# Substitutions in a nanobody modelled against an acyl-CoA thioesterase

Target, an acyl-CoA thioesterase from a Clostridiales bacterium: MKYKYVHRVKYYETDKMGITHHSNYVRWMEEARVSAMDEMGYSFKKVEDLGFASPMLEYNVKIMHSSTFDDNVEVVVWISEYNGLKMKFGYEMFLNDKLIAKCESVHCFTNVKTGFPVRLNKSCKEIDDLFREVME

Starting nanobody: QVQLQESGGGLVQPGGSLRLSCAASGFTFRVLVMSWVRQAPGEGREWVSSISVSDGKTYYADSVKGRFTIARDNVKNTLYLLMDSLKSDDTAVYYCARFDVFEDELSWGQGTQVTVSS

Backbone model:
């Protein structure tokens, strides 16, 4: 299942030349990921209340075309890989239906009390089943 | 591949202090967390404390909170556990551990004995 989030580029996200600074694409990835988890019914607040955190292990960003102030960038996000221990999100960003960026992020789950990695297939069957169902 | 060596254990009286060290060799710091775990005679392993590699956040079991301090020296590649106000219940073999999420691999050393006894 793919989820959609729209980010309107802020003036402070642009450089002196009016072009979106590359660091903001990573922030938009987070915004889209948070929105997708909300739509799944497992907000990050709810996940924390269940005893888990989901730190990012790595990411990449490929910028194909620029964006600027007041652009409406559509971020399409989905779970591309999941095995109970690690999860990868895929992202595609569009401006007026044109692909402008492709991204990936890799995460794991940790116990909030110990900081230690957990396997959701053993620790929370409901979330594990959901991620396996919606993964593309 | 990865070798973890614990040291600093010994015999101490109740109320005493010890500093444990864990030297690591042959591995990269691509791990999320490093931890101390202990095992008393005839018991299972008990998690004691962790430190997050990325942001330095520390975690403690309730039984040691306020008495134990975990710290890491990235330059020396060394993990420490400062133990104060030791009790007889702290008697155990202490192990340092790391989990490599990318390789799905848990590693620990041979352990160091801590004995709290009058």
């Amino acid at each position: 299942m793919k989820y959609k989030y729209v980010h309107r580029v802020k003036y402070y996200e642009t450089d002196k030349m009016g072009i979106t600074h590359h660091s903001n694409y990573v922030r938009w990835m987070e915004e889209a990921r948070v929105s997708a988890m909300d739509e799944m019914g497992y907000s990050f607040k709810k996940v924390e209340d269940l005893g888990f955190a989901s730190p990012m292990l790595e990411y990449n960003v490929k910028i194909m075309h620029s964006s600027t102030f007041d652009d409406n960038v559509e971020v399409v996000v989905w779970i591309s890989e999941y095995n109970g221990l690690k999860m990868k999100f895929g992202y595609e960003m569009f401006l007026n239906d044109k692909l402008i960026a492709k991204c990936e992020s890799v995460h794991c789950f940790t116990n909030v009390k110990t900081g230690f990695p957990v396997r959701l297939n053993k620790s929370c069957k409901e979330i594990d089943d959901l991620f396996r169902e919606v993964m593309e | 591949q990865v070798q973890l060596q614990e040291s600093g254990g010994g015999l101490v009286q109740p109320g005493g202090s010890l500093r444990l060290s864990c030297a690591a060799s042959g591995f990269t710091f691509r791990v999320l967390v490093m931890s101390w775990v202990r095992q008393a005679p005839g018991e299972g392993r008990e998690w004691v404390s962790s430190i997050s590699v990325s942001d330095g956040k520390t975690y403690y079991a309730d039984s040691v909170k306020g008495r134990f301090t975990i710290a890491r020296d990235n330059v020396k590649n060394t993990l420490y556990l400062l133990m104060d106000s030791l009790k007889s219940d702290d008697t155990a073999v202490y192990y340092c551990a790391r989990f490599d999420v990318f390789e799905d691999e848990l590693s620990w050393g041979q352990g160091t004995q801590v004995t709290v006894s009058s």

The target site was a largely hydrophobic patch formed by Leu57 and Cys108 on strands and Leu85, Phe116 and Pro117 in loops. It was bordered by the charged Glu58, Lys86 and Arg119 and by the loop segment Lys113 to Gly115. The starting nanobody covered the patch with CDR1 and CDR3 and met that segment mainly with CDR2.

Structures and outcomes alike were computed, and statements about binding describe predicted interface quality without experimental support. Numbering is sequential along each chain and follows no antibody scheme. Each design was made from, and compared with, the best nanobody so far, called the working design.

## 1. S52R and F102W

Nanobody Ser52 in CDR2 had no steady target contact, while Phe102 in CDR3 lay against target Leu57 and Glu58. Predicted affinity rose, and both substitutions were kept. Arg52 also lacked a steady partner, and Trp102 rested on target Leu57. Elsewhere, nanobody Ser35 gained target Phe116 and Val101 lost target Leu57. The larger ring may have covered the leucine better, although neither substitution was tested alone.

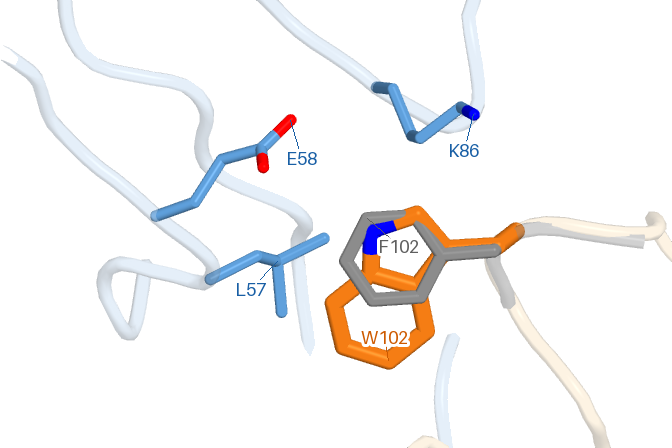
F102W, with the old side chain in gray, the new one in orange and target Leu57, Glu58 and Lys86 in blue. Throughout, dashed lines are the polar contacts of just the one model drawn; the text goes by what most predictions agree on, which may be fewer bonds.

## 2. Y59K and L106W

Tyr59 in CDR2 lay along target Lys113, Thr114 and Gly115, and Leu106 in CDR3 touched target Phe116. Predicted affinity fell sharply, and the pair was discarded. The nanobody could not be placed reliably, leaving no contacts to interpret. Trading a flat ring for a positive charge near target Lys113 was one possible cause.

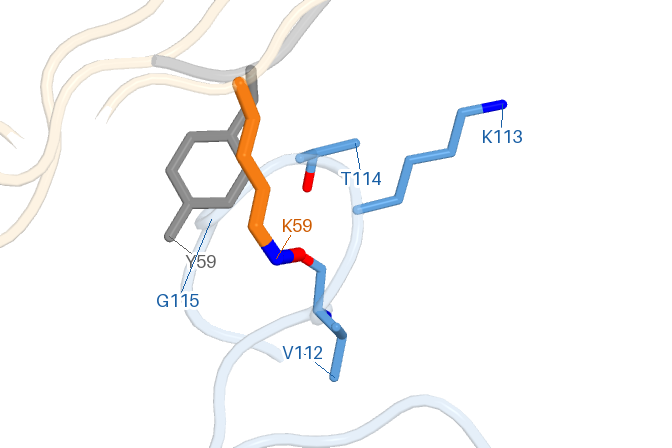
Y59K beside target Val112, Lys113, Thr114 and Gly115.

## 3. S35I, Y59N and V101Y

Nanobody Ser35 touched target Phe116, Tyr59 covered target Lys113 to Gly115, and Val101 in CDR3 sat among target Leu85, Lys86, Cys108 and Pro117. A large fall in predicted affinity left the working design unchanged. No dependable complex emerged. Tyrosine may have been too bulky for the valine's space, and asparagine too small to replace the ring at 59.

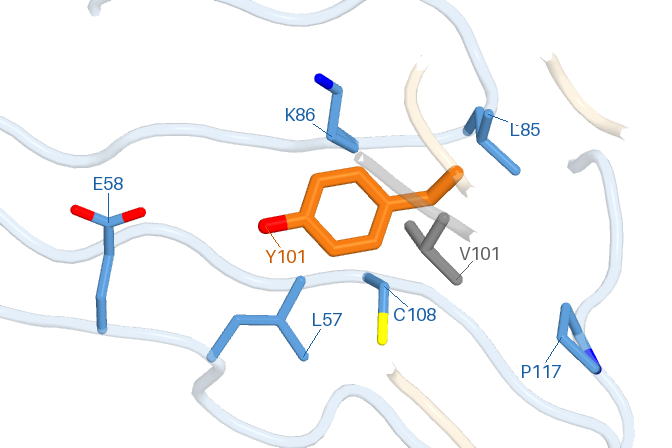
V101Y among target Leu57, Leu85, Lys86, Cys108 and Pro117.

## 4. V33L, V101I and L106W

Val33 in CDR1 contacted target Gly115 and Phe116. In CDR3, Val101 met target Leu85, Lys86, Cys108 and Pro117, and Leu106 met target Phe116. Together these substitutions raised predicted affinity and were carried forward.

Leu33 kept the same partners. Ile101 exchanged target Pro117 for Leu57 and added a backbone hydrogen bond to Lys86, while Trp106 spanned target Phe116 and Pro117. Nanobody Leu32 shifted from target Leu57 to Cys108, framework Trp47 gained target Phe116, and CDR3 Phe99 lost target Leu85 and Phe116. The larger hydrophobic side chains probably filled the patch more completely. L106W had also appeared in design 2, which cast suspicion on Y59K there.

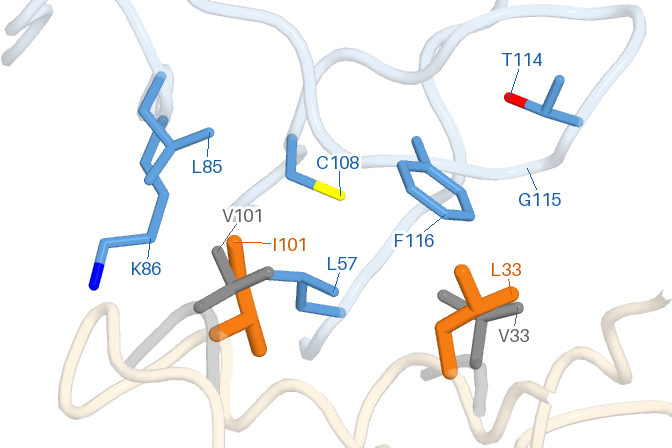
V101I and V33L with target Leu57, Leu85, Lys86, Cys108, Gly115 and Phe116.

## 5. L33I and S50R

Nanobody Leu33 rested on target Gly115 and Phe116, and Ser50 in CDR2 hydrogen-bonded to the backbone of target Thr114. Predicted affinity dropped steeply, so neither substitution was kept. The binding orientation was uncertain. Arginine probably could not reproduce serine's close approach to the backbone, though isoleucine's branching near its own main chain may also have mattered.

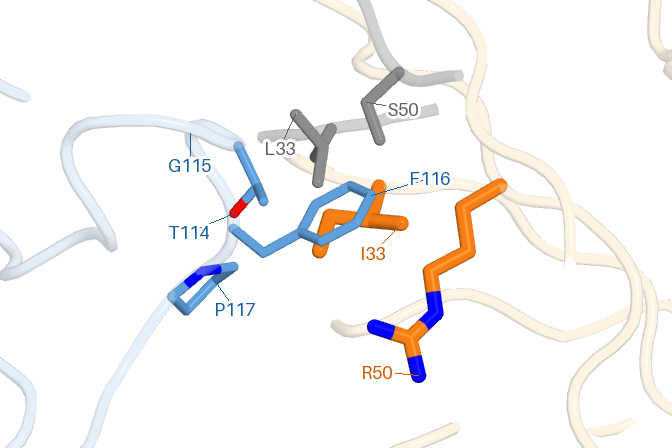
L33I and S50R beside target Thr114 to Pro117.

## 6. S54M and D104E

Ser54 in CDR2 had no steady contact, whereas Asp104 in CDR3 touched target Leu85 and formed a salt bridge with Arg119. Predicted affinity rose, making this the working design.

Glu104 retained both interactions, hydrogen-bonded to target Asn83, and lay against target Lys86 in a further salt bridge. Met54 only grazed target Pro55 and Met56. Nanobody Arg30 gained a salt bridge with target Glu58, and Phe99 regained target Leu85. Glutamate seemed the likelier contributor, its extra methylene letting the carboxylate reach both basic residues.

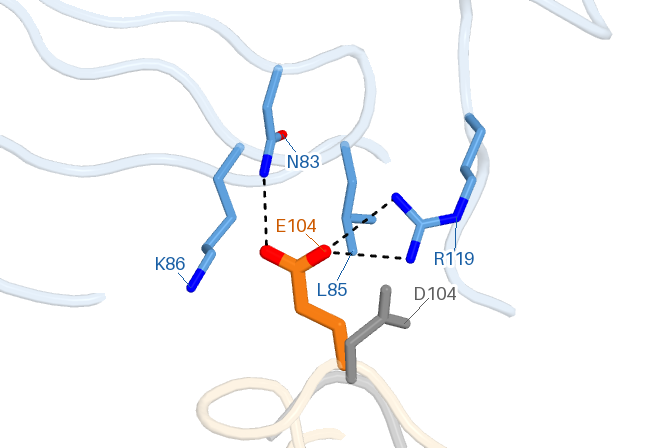
D104E with target Asn83, Leu85, Lys86 and Arg119.

## 7. I101E and E104W

Nanobody Ile101 sat among target Leu57, Leu85, Lys86 and Cys108, while Glu104 engaged target Asn83, Leu85, Lys86 and Arg119. The design was rejected after a large fall in predicted affinity. It had no reliable placement. The likely costs were a charge in a hydrophobic environment at 101 and the removal of the salt-bridging carboxylate at 104.

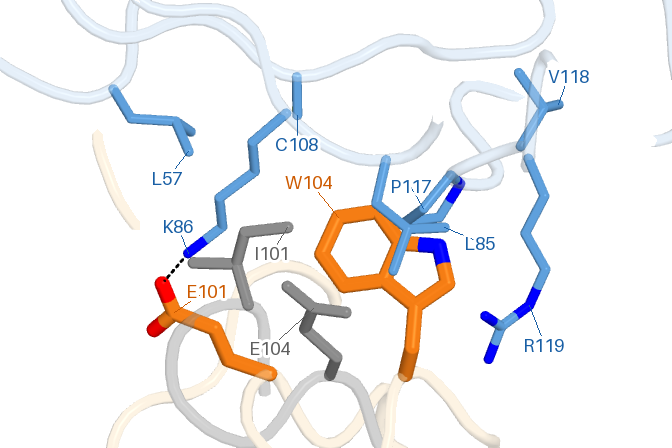
E104W and I101E with target Leu57, Leu85, Lys86, Cys108 and Arg119.

## 8. R30F, S50D and F99R

Arg30 in CDR1 paired with target Glu58, Ser50 bonded to the target Thr114 backbone, and Phe99 touched target Leu85 and Pro117. Predicted affinity fell far below that of the working design, which was retained. No trustworthy arrangement was found. Arginine may have suited the nonpolar neighbours of position 99 poorly, and aspartate could not donate a hydrogen bond as serine could.

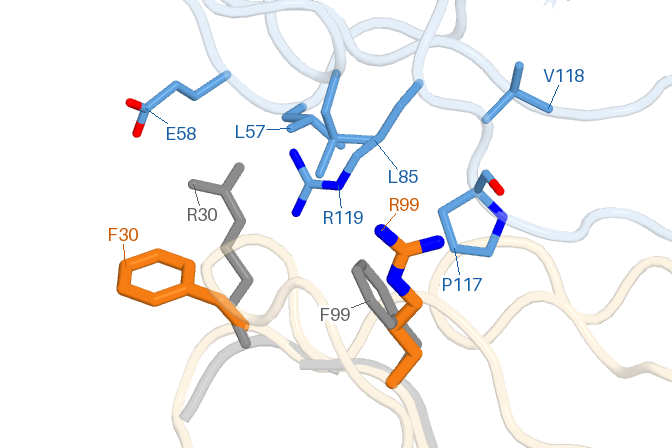
R30F and F99R laid onto the earlier design's pose, with target Leu57, Glu58, Leu85, Pro117 and Arg119.

## 9. L32F, E104D and W106Y

Leu32 in CDR1 touched target Cys108, Glu104 linked target Asn83, Lys86 and Arg119, and Trp106 covered target Phe116 and Pro117. Predicted affinity fell, and the set was dropped.

Phe32 reached target Pro55, Leu57, Cys108 and Thr110. However, Asp104 kept only target Leu85 and Arg119, Tyr106 kept only target Phe116, and nanobody Phe99 lost target Leu85. The losses in CDR3 plausibly outweighed any benefit of the broader CDR1 contact.

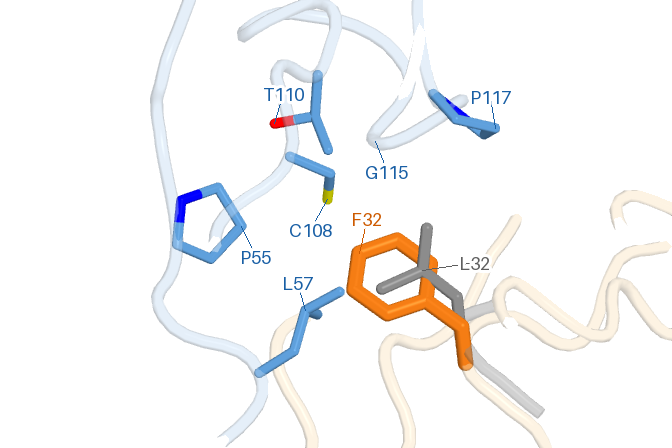
L32F with target Pro55, Leu57, Cys108 and Thr110.

## 10. S35R and I101V

Ser35 in CDR1 made only glancing contact with target Phe116, and Ile101 lay among target Leu57, Leu85, Lys86 and Cys108. This pair lowered predicted affinity and was not adopted.

Arg35 lay against target Phe116. Val101 kept the backbone hydrogen bond but no longer nestled against target Leu85 or Lys86. The nanobody also lost the Arg30 salt bridge, the packing of Glu104 against target Lys86 and that of Trp106 against target Phe116. Valine may have underfilled its space, or arginine may have displaced its neighbours.

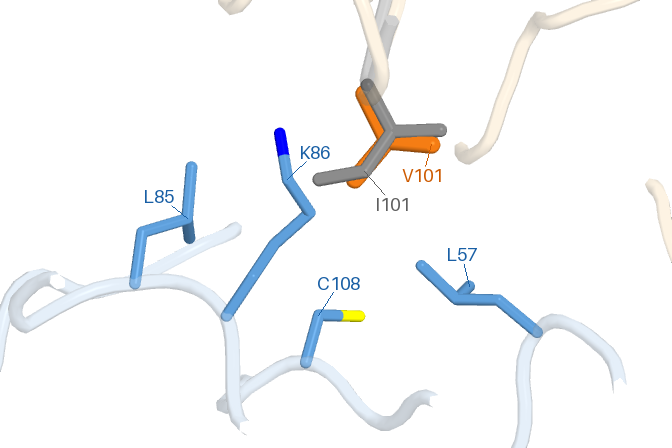
I101V with target Leu57, Leu85, Lys86 and Cys108.

## 11. R30W and E104Q

Both nanobody residues formed salt bridges, Arg30 with target Glu58 and Glu104 with target Lys86 and Arg119. Predicted affinity fell steeply, and the working design stood.

Trp30 touched target Leu57. Gln104 contacted target Leu85 and hydrogen-bonded to Arg119, and nanobody Ile101 lost its backbone hydrogen bond. Because glutamine preserves glutamate's length but not its charge, the result suggested that charge mattered at 104, although R30W could have shared the cost.

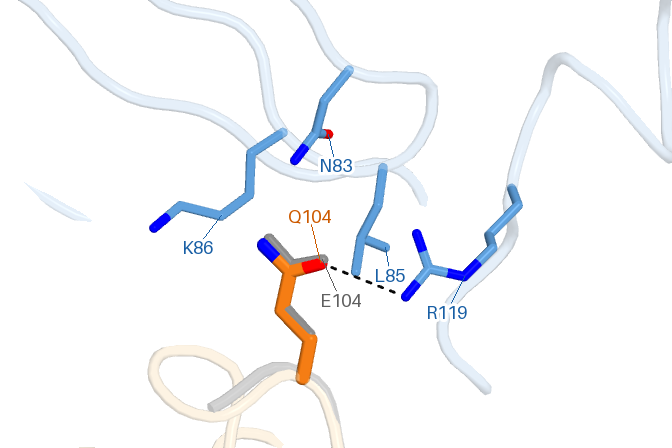
E104Q with target Asn83, Leu85, Lys86 and Arg119.

## 12. R30G and L33G

In CDR1, Arg30 paired with target Glu58 and Leu33 covered target Gly115 and Phe116. A large drop in predicted affinity ruled the design out. Neither glycine made steady contact, and packing was lost between nanobody Glu104 and target Lys86 and between Trp106 and target Pro117. Removing the side chains may have left a gap over the target loop and made CDR1 more flexible.

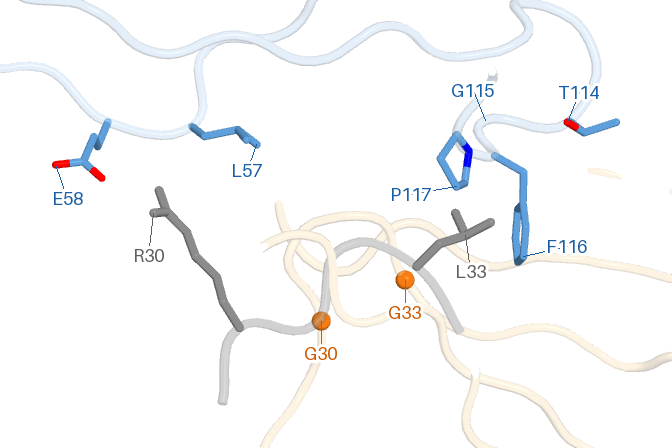
L33G and R30G with target Leu57, Glu58, Gly115 and Phe116.

## 13. L33Y, Y59T and I101Q

Nanobody Leu33 and Tyr59 together covered target Lys113 to Phe116, while Ile101 contacted target Leu57, Leu85, Lys86 and Cys108. Predicted affinity declined, and none of the substitutions was retained.

Tyr33 touched only target Gly115, and Thr59 only target Lys113, with a hydrogen bond to its backbone. Gln101 lost target Leu85 and Lys86. Nanobody Leu32 moved from target Cys108 to Pro55 and Leu57, and Trp47 gained target Lys113, but Phe99 lost target Leu85 and Glu104 lost target Asn83. The new contacts apparently did not repay the poorer hydrophobic coverage.

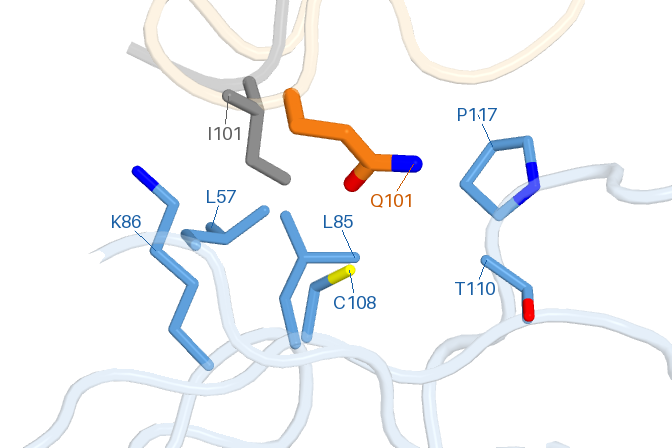
I101Q with target Leu57, Leu85, Lys86 and Cys108.

## 14. L33N and W106K

Nanobody Leu33 and Trp106 both touched target Phe116, along with Gly115 and Pro117 respectively. Predicted affinity fell greatly, and both substitutions were discarded. The complex could not be modelled with confidence. An amide and a charged amine were probably poor replacements around an aromatic ring and a proline.

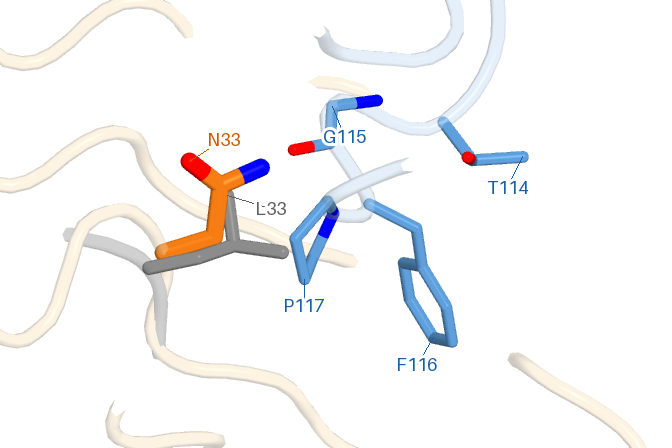
L33N laid onto the earlier design's pose, with target Thr114 to Pro117.

## 15. F29E, R30G, L32F and K57R

Phe29 in CDR1 and Lys57 in CDR2 had no steady contacts. Nanobody Arg30 paired with target Glu58, and Leu32 touched target Cys108. Predicted affinity rose, and all four substitutions were kept.

Phe32 again spanned target Pro55, Leu57, Cys108 and Thr110, while nanobody Glu29, Gly30 and Arg57 had no steady partners. Glu104 lost its packing against target Lys86 but kept the salt bridge. The aromatic ring was the likeliest source of the gain, though it was never tested alone. The Arg30 salt bridge appeared dispensable here, pointing to L33G as the larger cost in design 12.

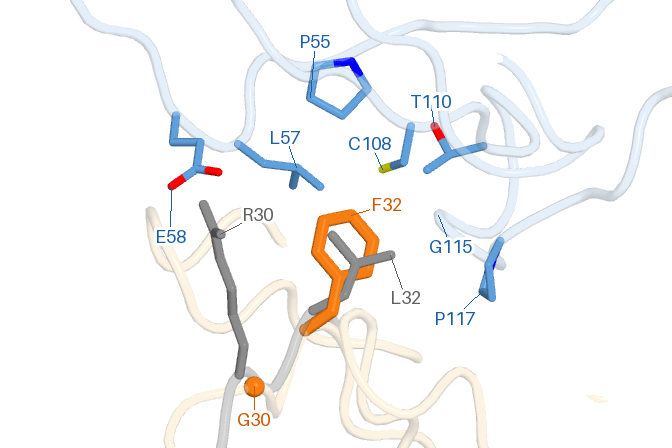
L32F and R30G with target Pro55, Leu57, Glu58, Cys108 and Thr110.

## Final design and preferences of the site

Design 15 was the best overall, with predicted affinity far above that of the starting nanobody. It combined the substitutions of designs 1, 4, 6 and 15.

Final nanobody: QVQLQESGGGLVQPGGSLRLSCAASGFTEGVFLMSWVRQAPGEGREWVSSIRVMDGRTYYADSVKGRFTIARDNVKNTLYLLMDSLKSDDTAVYYCARFDIWEEEWSWGQGTQVTVSS

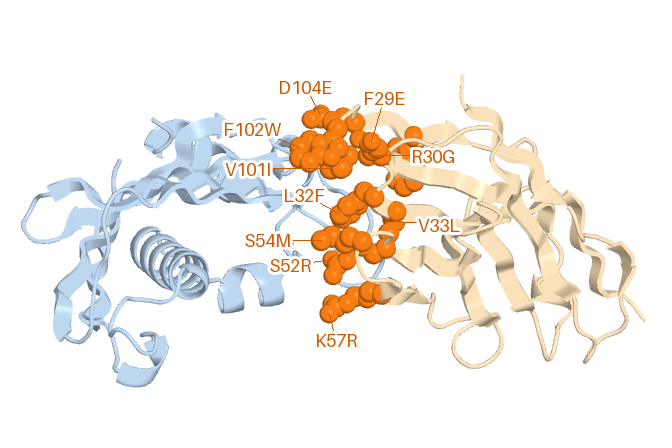
The final complex, with the target in pale blue, the nanobody in pale orange and side chains that differ from the start as orange spheres.

Substitutions were always made in groups, so preferences at single positions remained inferences. Over the target strands around Leu57 and Cys108, the predictions favored aromatic nanobody residues at 32 and 102 and isoleucine at 101. Over target Leu85, Phe116 and Pro117, they favored the hydrophobic nanobody residues Leu33, Phe99 and Trp106. At the rim they favored glutamate at 104, with the charge and length to bridge target Lys86 and Arg119. Along the target loop around Thr114, they favored keeping the nanobody's small hydrogen-bonding Ser50 and aromatic Tyr59, beside Trp47, which was never varied.

The predictions disfavored designs that put polar or charged residues at nanobody positions 33, 99, 101 or 106, stripped the side chain from 33, introduced charge at 50 or 59, or shortened or neutralized the acid at 104.